# Shaping a minibinder's interface with a hydrolase

The target is L-2-amino-thiazoline-4-carboxylic acid hydrolase from the Asgard group.

Target sequence: MTKPTADEVRKANMETLAAAHAVYVESMREFGGKEGLEKLGEANRIHGKELGEGAIEDGALRKGDLRSIYEFFEAAHPFFGFEIELLDVDEHSLRLKVHSCPWIETFKSKGAQENICQWVCKMDEGIGQAVNPDLEMTIPKCMMRGDDYCIYHWEES

Starting minibinder sequence: MKKMSPEEARRLIEELREAARGNKELEEFVENLELYFEFAFENGEPVPSRYINIPASDAKHLARLSR

Structure prediction before any mutation:
Amino acid sequence: MTKPTADEVRKANMETLAAAHAVYVESMREFGGKEGLEKLGEANRIHGKELGEGAIEDGALRKGDLRSIYEFFEAAHPFFGFEIELLDVDEHSLRLKVHSCPWIETFKSKGAQENICQWVCKMDEGIGQAVNPDLEMTIPKCMMRGDDYCIYHWEES
Amino acid sequence: MKKMSPEEARRLIEELREAARGNKELEEFVENLELYFEFAFENGEPVPSRYINIPASDAKHLARLSR
């Protein structure tokens, strides 16, 4: 039997987390419908804001500085297997391009609907809101919807 | 960046295992994380605390949602 590398185990670890997200989104859809999904998204957003607040305390994010959101994701995402690129940033807006997301195949294998990232990625909206509470996030392009890559767009409302 | 010690990793695994009880996907996450620690520590590889604590916190969040 060939032993896996630490990197391979770490990737498999992130894939099991994606599977858990997918199962919970589908369970909430089944038992709670749209209202249930909205509550799940809100819970994910609050969790993300708490993560972001912790990152500010640790110096990994900077309050009021939208570029620090990109820096936070860029520092962490190679460890998790994501590949991202900064498209643009100013005082009011940030766009990131996600070239590779290790969760996509897992979501598909679990039968997730095309809009799963709308609920799961509320966490990323929350992280942004720790930096600037007026930010809202959309996903104008999404690999689950058939695009070749994802775009995450935080913008002040 | 702070590194996680083997003792801190064992405590985290015990905490996560309890939170994940009865949840197939999260139990698998914990098993894979434990395996990662075994390989990393055996090979003398650093384990960055922040990058472990982020997915661990997410797993705890998911465990609470499933209750």

All structures and binding outcomes here are computed predictions, not laboratory measurements.

## The target's N-terminal region

Is the L35F, Y36V, L65M variant predicted to bind more tightly or more loosely than the template, the best design so far and here the starting sequence? Far more loosely. In the template, binder Y36 lies against target A6, V9 and R10, while binder L35 and L65 only graze the surface. Valine may be too short to replace that ring, but the variant has no reliable placement, and no single substitution can be blamed.

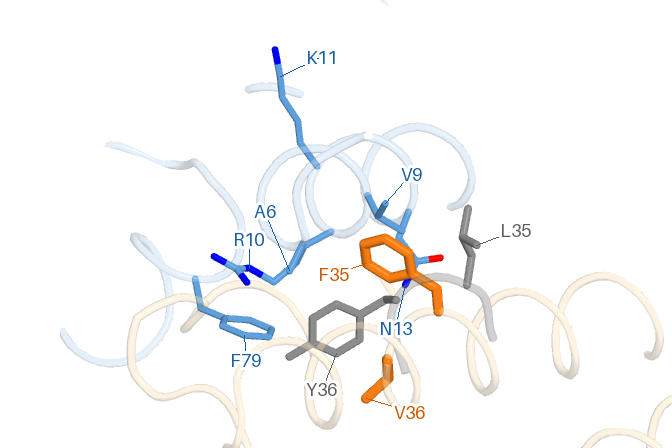
Y36V and L35F overlaid on the template's pose near target A6, V9 and R10, with old side chains gray, new ones orange and target residues blue. The close-ups each come from a single predicted structure, whose polar contacts are dashed; the text counts only contacts that most of the models share.

Should we expect F39Y, R50I and S57D to leave binding intact, or change it? Change it, much for the worse in the prediction. Before these substitutions, binder F39 brushes target P4 and T5, binder R50 rests on target A60, and binder S57 skims target H47 and L51. Afterwards the binder's position is too uncertain to reveal new contacts.

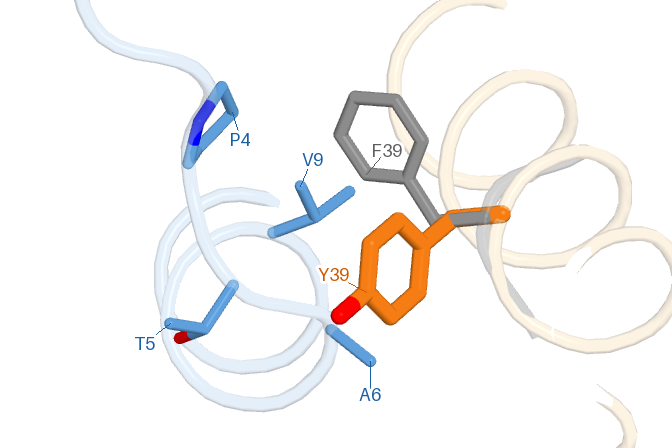
F39Y overlaid on the template's pose beside target P4, T5, A6 and V9.

Do E25Q, L26Y and Y36F hurt predicted binding? Yes, badly. Binder E25 covers target A19, A20 and V23 and forms a salt bridge with K110, whereas neutral glutamine meets only target T16. Binder F36 keeps just target A6. Binder Y26 adds a hydrogen bond to target Y24, apparently too little to repay the lost charge pairing and packing.

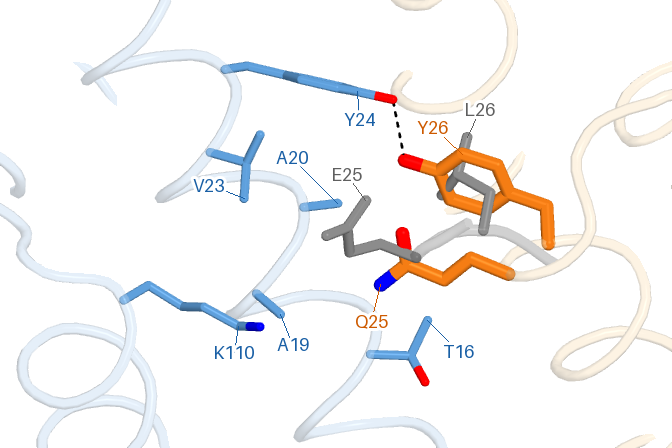
E25Q and L26Y with target T16, A20, Y24 and K110.

## The binder's third helix

Does the E45F, R50K, L62Y variant bind more tightly or more loosely in the model? Much more loosely, and without a dependable pose. Binder L62 ordinarily sits against target H21 and Y24, where tyrosine might be too bulky. However, the variant also alters binder R50, on target A60, and the binder's loop residue E45, near target A6.

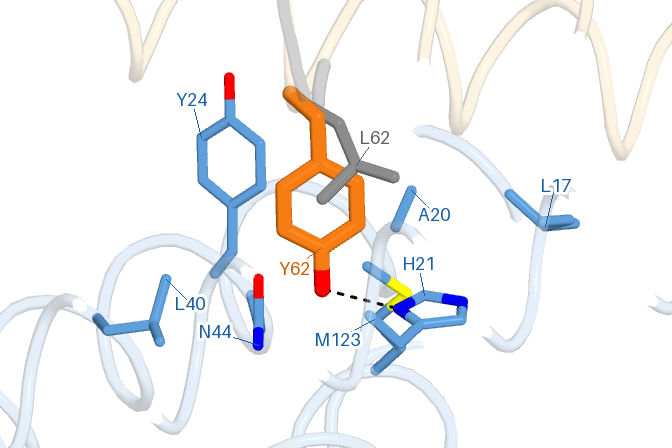
L62Y among target L17, A20, H21 and Y24.

Would R50Y, D58R and H61R be expected to preserve binding or alter it? Alter it, with a steep predicted loss. Binder D58 hydrogen bonds to target H21, and binder H61 to target N44 while touching A43 and H47. Long, positive arginines could crowd this site and repel each other, though no trustworthy structure emerges to confirm it.

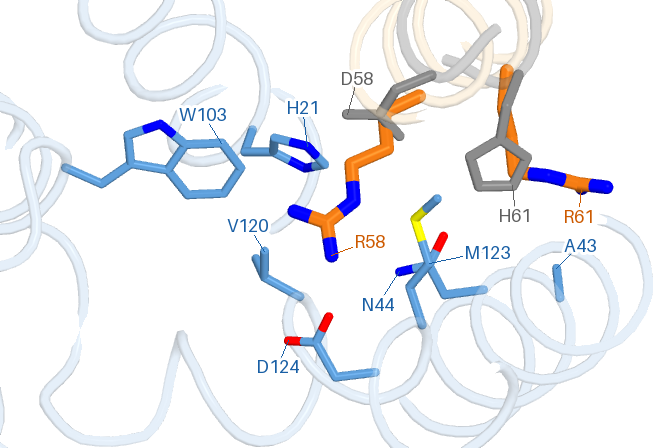
D58R and H61R with target H21, A43, N44 and M123.

Does R50Y alone hurt modelled binding? Yes, severely, so it could account for the previous result by itself. Binder R50 leans on A60 in a target loop, and with tyrosine there the binder cannot be placed with confidence. A rigid ring may fit less well than a flexible, charged chain, but that modest contact hardly explains so large a loss.

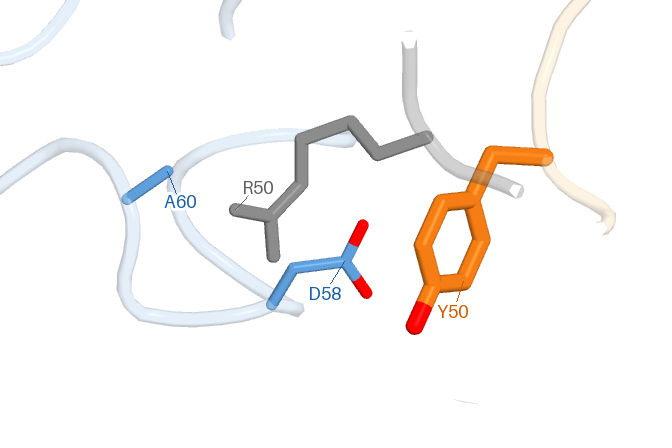
R50Y overlaid on the template's pose beside target D58 and A60.

With Y36K, I54L and H61L, is predicted binding tighter or looser? Far looser, and the new contacts cannot be read reliably. The variant removes the binder's ring from target A6, V9 and R10, reshapes the side chain against target F72 and F80, and gives up the group that hydrogen bonds to target N44. Any of these could matter.

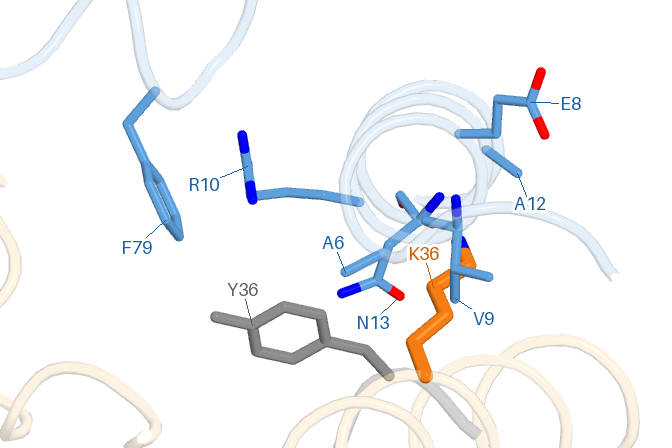
Y36K overlaid on the template's pose near target A6, V9 and R10.

Should we expect binding to come through L26Q and Y51D unchanged? No, it is predicted to weaken greatly, with no clear docking position. Binder L26 touches target A20, while binder Y51 covers target A75, A76 and F79 and hydrogen bonds to the A75 backbone. Placing an amide and a charge against these nonpolar patches probably carries a cost in shedding water.

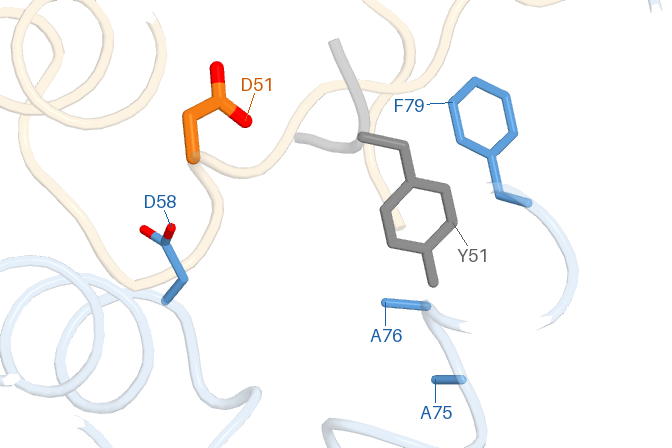
Y51D overlaid on the template's pose near target A75, A76 and F79.

## The edges of the interface

Does F39L hurt predicted binding? No, it helps. Phenylalanine at this spot in the binder's second helix only brushes target P4 and T5, whereas leucine settles against P4, A6 and V9. The smaller, branched side chain seems to fit this nonpolar patch more closely. Elsewhere, binder L65 gains a backbone hydrogen bond to target Y24, while binder Y36 and L62 lose touch with target V9 and Y24, respectively. F39L joins the template.

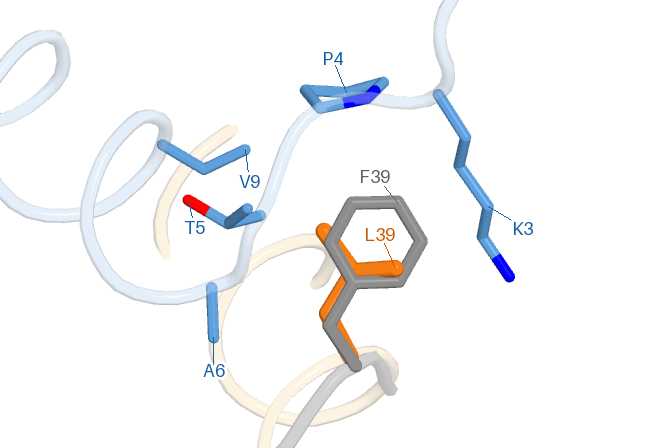
F39L with target P4, T5, A6 and V9.

Is the F29A, L65F variant modelled to hold more tightly or more loosely than this new template? Much more loosely. Binder A29 keeps a backbone hydrogen bond to target N13, but its packing shifts from target N13 and L17 to T16 and L17. Binder F65 reaches target L40 and A43 yet loses the hydrogen bond to Y24. The added contacts may not compensate for that bond and the missing ring.

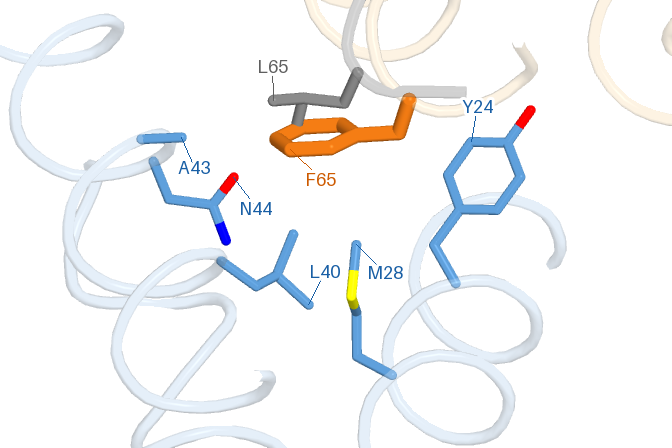
L65F with target Y24, L40 and A43.

## Around binder position 58

Should L33A, E45R and D58N leave computed binding intact, or change it? Change it, greatly for the worse. Binder position 33 still grazes target N13, binder R45 gains a salt bridge to target D7, and binder N58 keeps the hydrogen bond to target H21 while adding contact with M123. These contacts do not explain the loss.

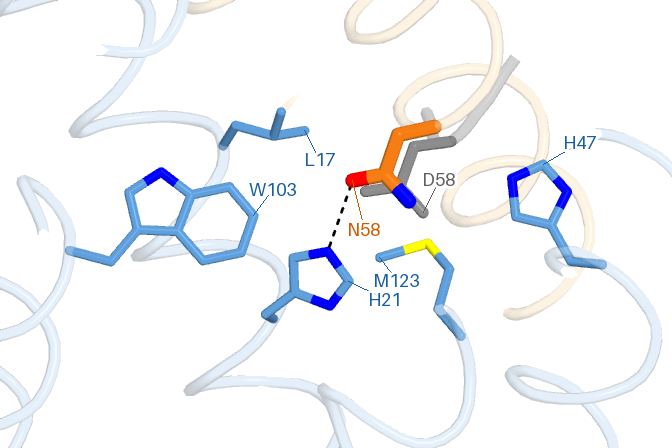
D58N with target L17, H21 and M123.

Does D58H by itself hurt predicted binding? Yes, it does. The binder's histidine stays against target L17 and reaches M123, but hydrogen bonds to target H47 instead of H21. A small, negative side chain may suit these target histidines better, which would also fit the result with neutral asparagine.

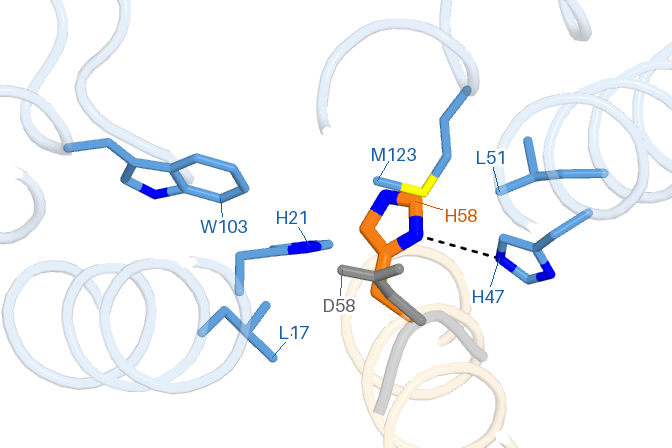
D58H with target L17, H21, H47 and M123.

Do Y51R and D58W make predicted binding tighter or looser? Looser. Binder R51 leaves target A75, A76 and F79 for target G54 and a salt bridge with the target's own D58. Binder W58 spreads across target residues including W103, V120 and M123 but makes no hydrogen bond to H21. Binder E25 also loses its salt bridge to target K110. Broader packing apparently cannot replace the lost interactions.

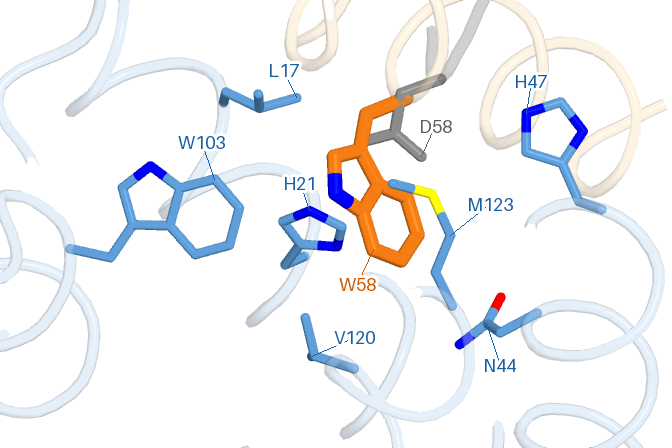
D58W among target H21, W103, V120 and M123.

## Along the binder's second and third helices

Should we expect Y36K, E45V and L65R to maintain binding or shift it? Shift it, sharply downward in the prediction, leaving the pose uncertain. In the template, binder Y36 meets target A6 and R10, binder E45 lies near target A6, and binder L65 holds target Y24. Lysine beside the target's positive R10 may be unfavorable, although this variant cannot isolate that effect.

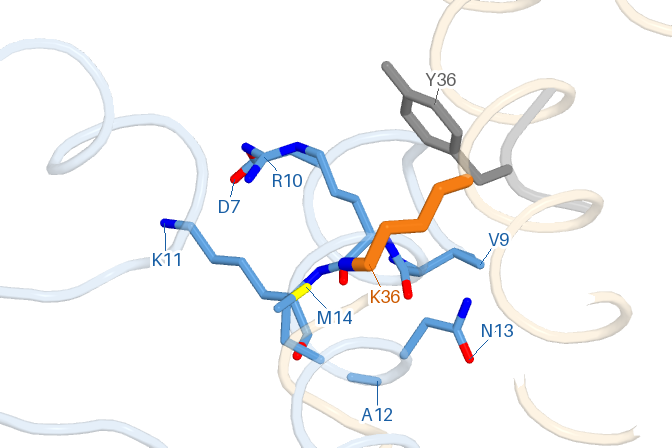
Y36K overlaid on the template's pose near target V9, R10 and N13.

Do N32L and Y51I hurt modelled binding? No, they help. Binder N32 touches only target N13, while leucine also reaches V9 and A12, plausibly a better match for their nonpolar side chains. Binder I51 stays on target F79 without tyrosine's hydrogen bond to the A75 backbone, so that bond appears dispensable. Binder L33 now meets target N13, and binder Y36 meets target F79. Both substitutions enter the template, their separate contributions unknown.

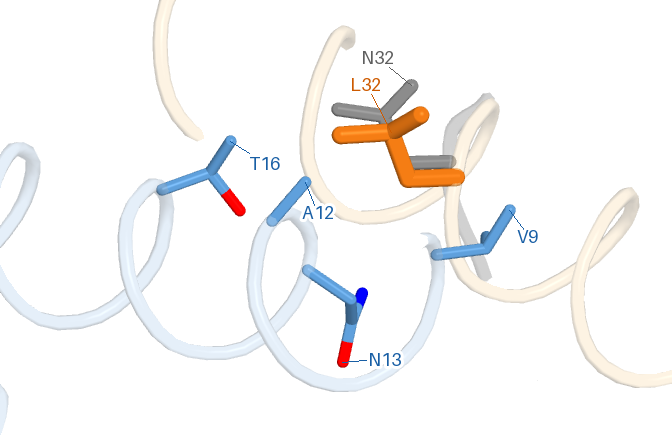
N32L with target V9, A12 and N13.

Is the E28Q variant predicted to bind more tightly or more loosely? Neither; it does about as well. Glutamate and glutamine both rest on target T16, suggesting that the negative charge matters little here. Binder L39 gains contact with target K3, and binder D58 loses a hydrogen bond that the current template makes to target H47. The template keeps E28.

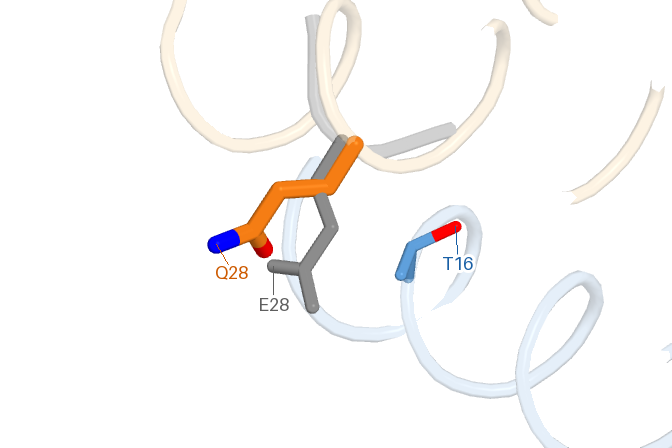
E28Q beside target T16.

Would E28K, A40K and P55I leave predicted binding as it is, or change it? Change it, for the better. Binder K28 remains on target T16, and binder K40 rests on target A6, which alanine scarcely reaches. Binder I55 meets the same target M14, F79 and F80 as proline. Isoleucine may fill that hydrophobic patch better, or steady the helix by restoring a backbone NH, but the credit cannot be divided. All three pass into the template.

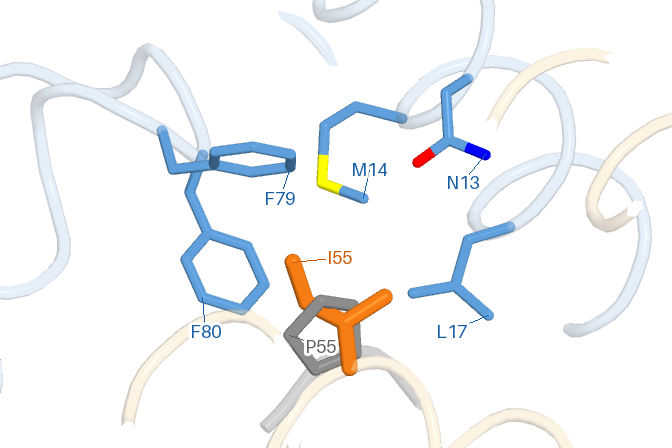
P55I with target M14, F79 and F80.

Do E25D, L62F and L65M hurt computed binding? Yes, heavily. Binder D25 keeps its charge but has no stable hold on the target, probably being too short to reach K110. Binder F62 trades target A20 for L17 and Y24, while binder M65 loses the hydrogen bond to target Y24 and only skims it. The bond from binder D58 to target H21 also disappears. The template stands.

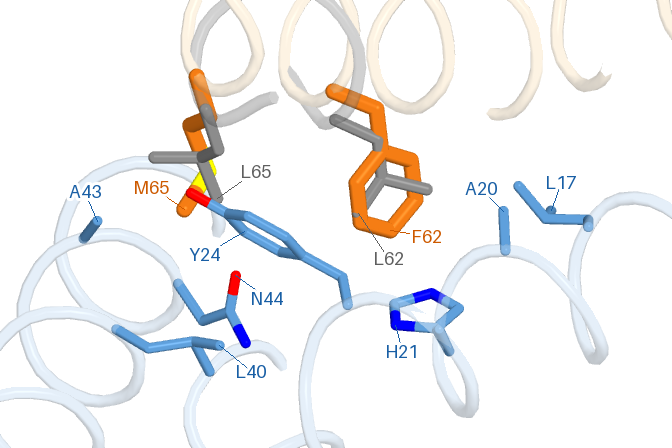
L62F and L65M with target L17, A20, H21 and Y24.

## The interface as a whole

The best design carries E28K, N32L, F39L, A40K, Y51I and P55I. It is predicted to bind far better than the starting sequence, with a confidently modelled interface.

Final sequence: MKKMSPEEARRLIEELREAARGNKELEKFVELLELYFELKFENGEPVPSRIINIIASDAKHLARLSR

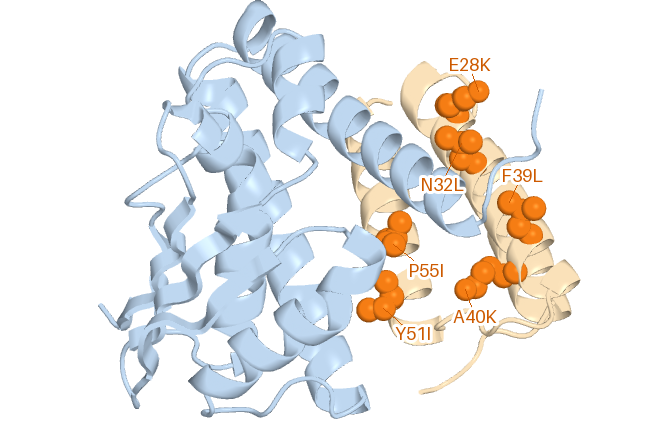
The final complex, with the target pale blue, the binder pale orange and side chains that differ from the start as orange spheres.

The predictions favor aliphatic side chains on the target's nonpolar patches: leucines at binder positions 32 and 39 around target V9, and isoleucines at binder positions 51 and 55, which join I52 and I54 on the surface formed by target F72, F79 and F80. Only F39L shows its benefit in isolation. Binder position 28 is permissive, accepting glutamate, glutamine or lysine against target T16.

They also favor keeping the binder's polar anchors: E25 for target K110, R50 beside target A60, D58 for target H21 and H47, and H61 for target N44. The binder's aromatic F29 and Y36 and its leucines L62 and L65 seem worth retaining, though that evidence comes from combined substitutions.

The clearest things to avoid in the binder are tyrosine at 50 and histidine at 58. Less certainly, the predictions disfavor other replacements at those positions, a charge at 51, and a shorter or neutral residue at 25. Extra contacts alone do not ensure better predicted binding, especially when they come at the expense of an anchor.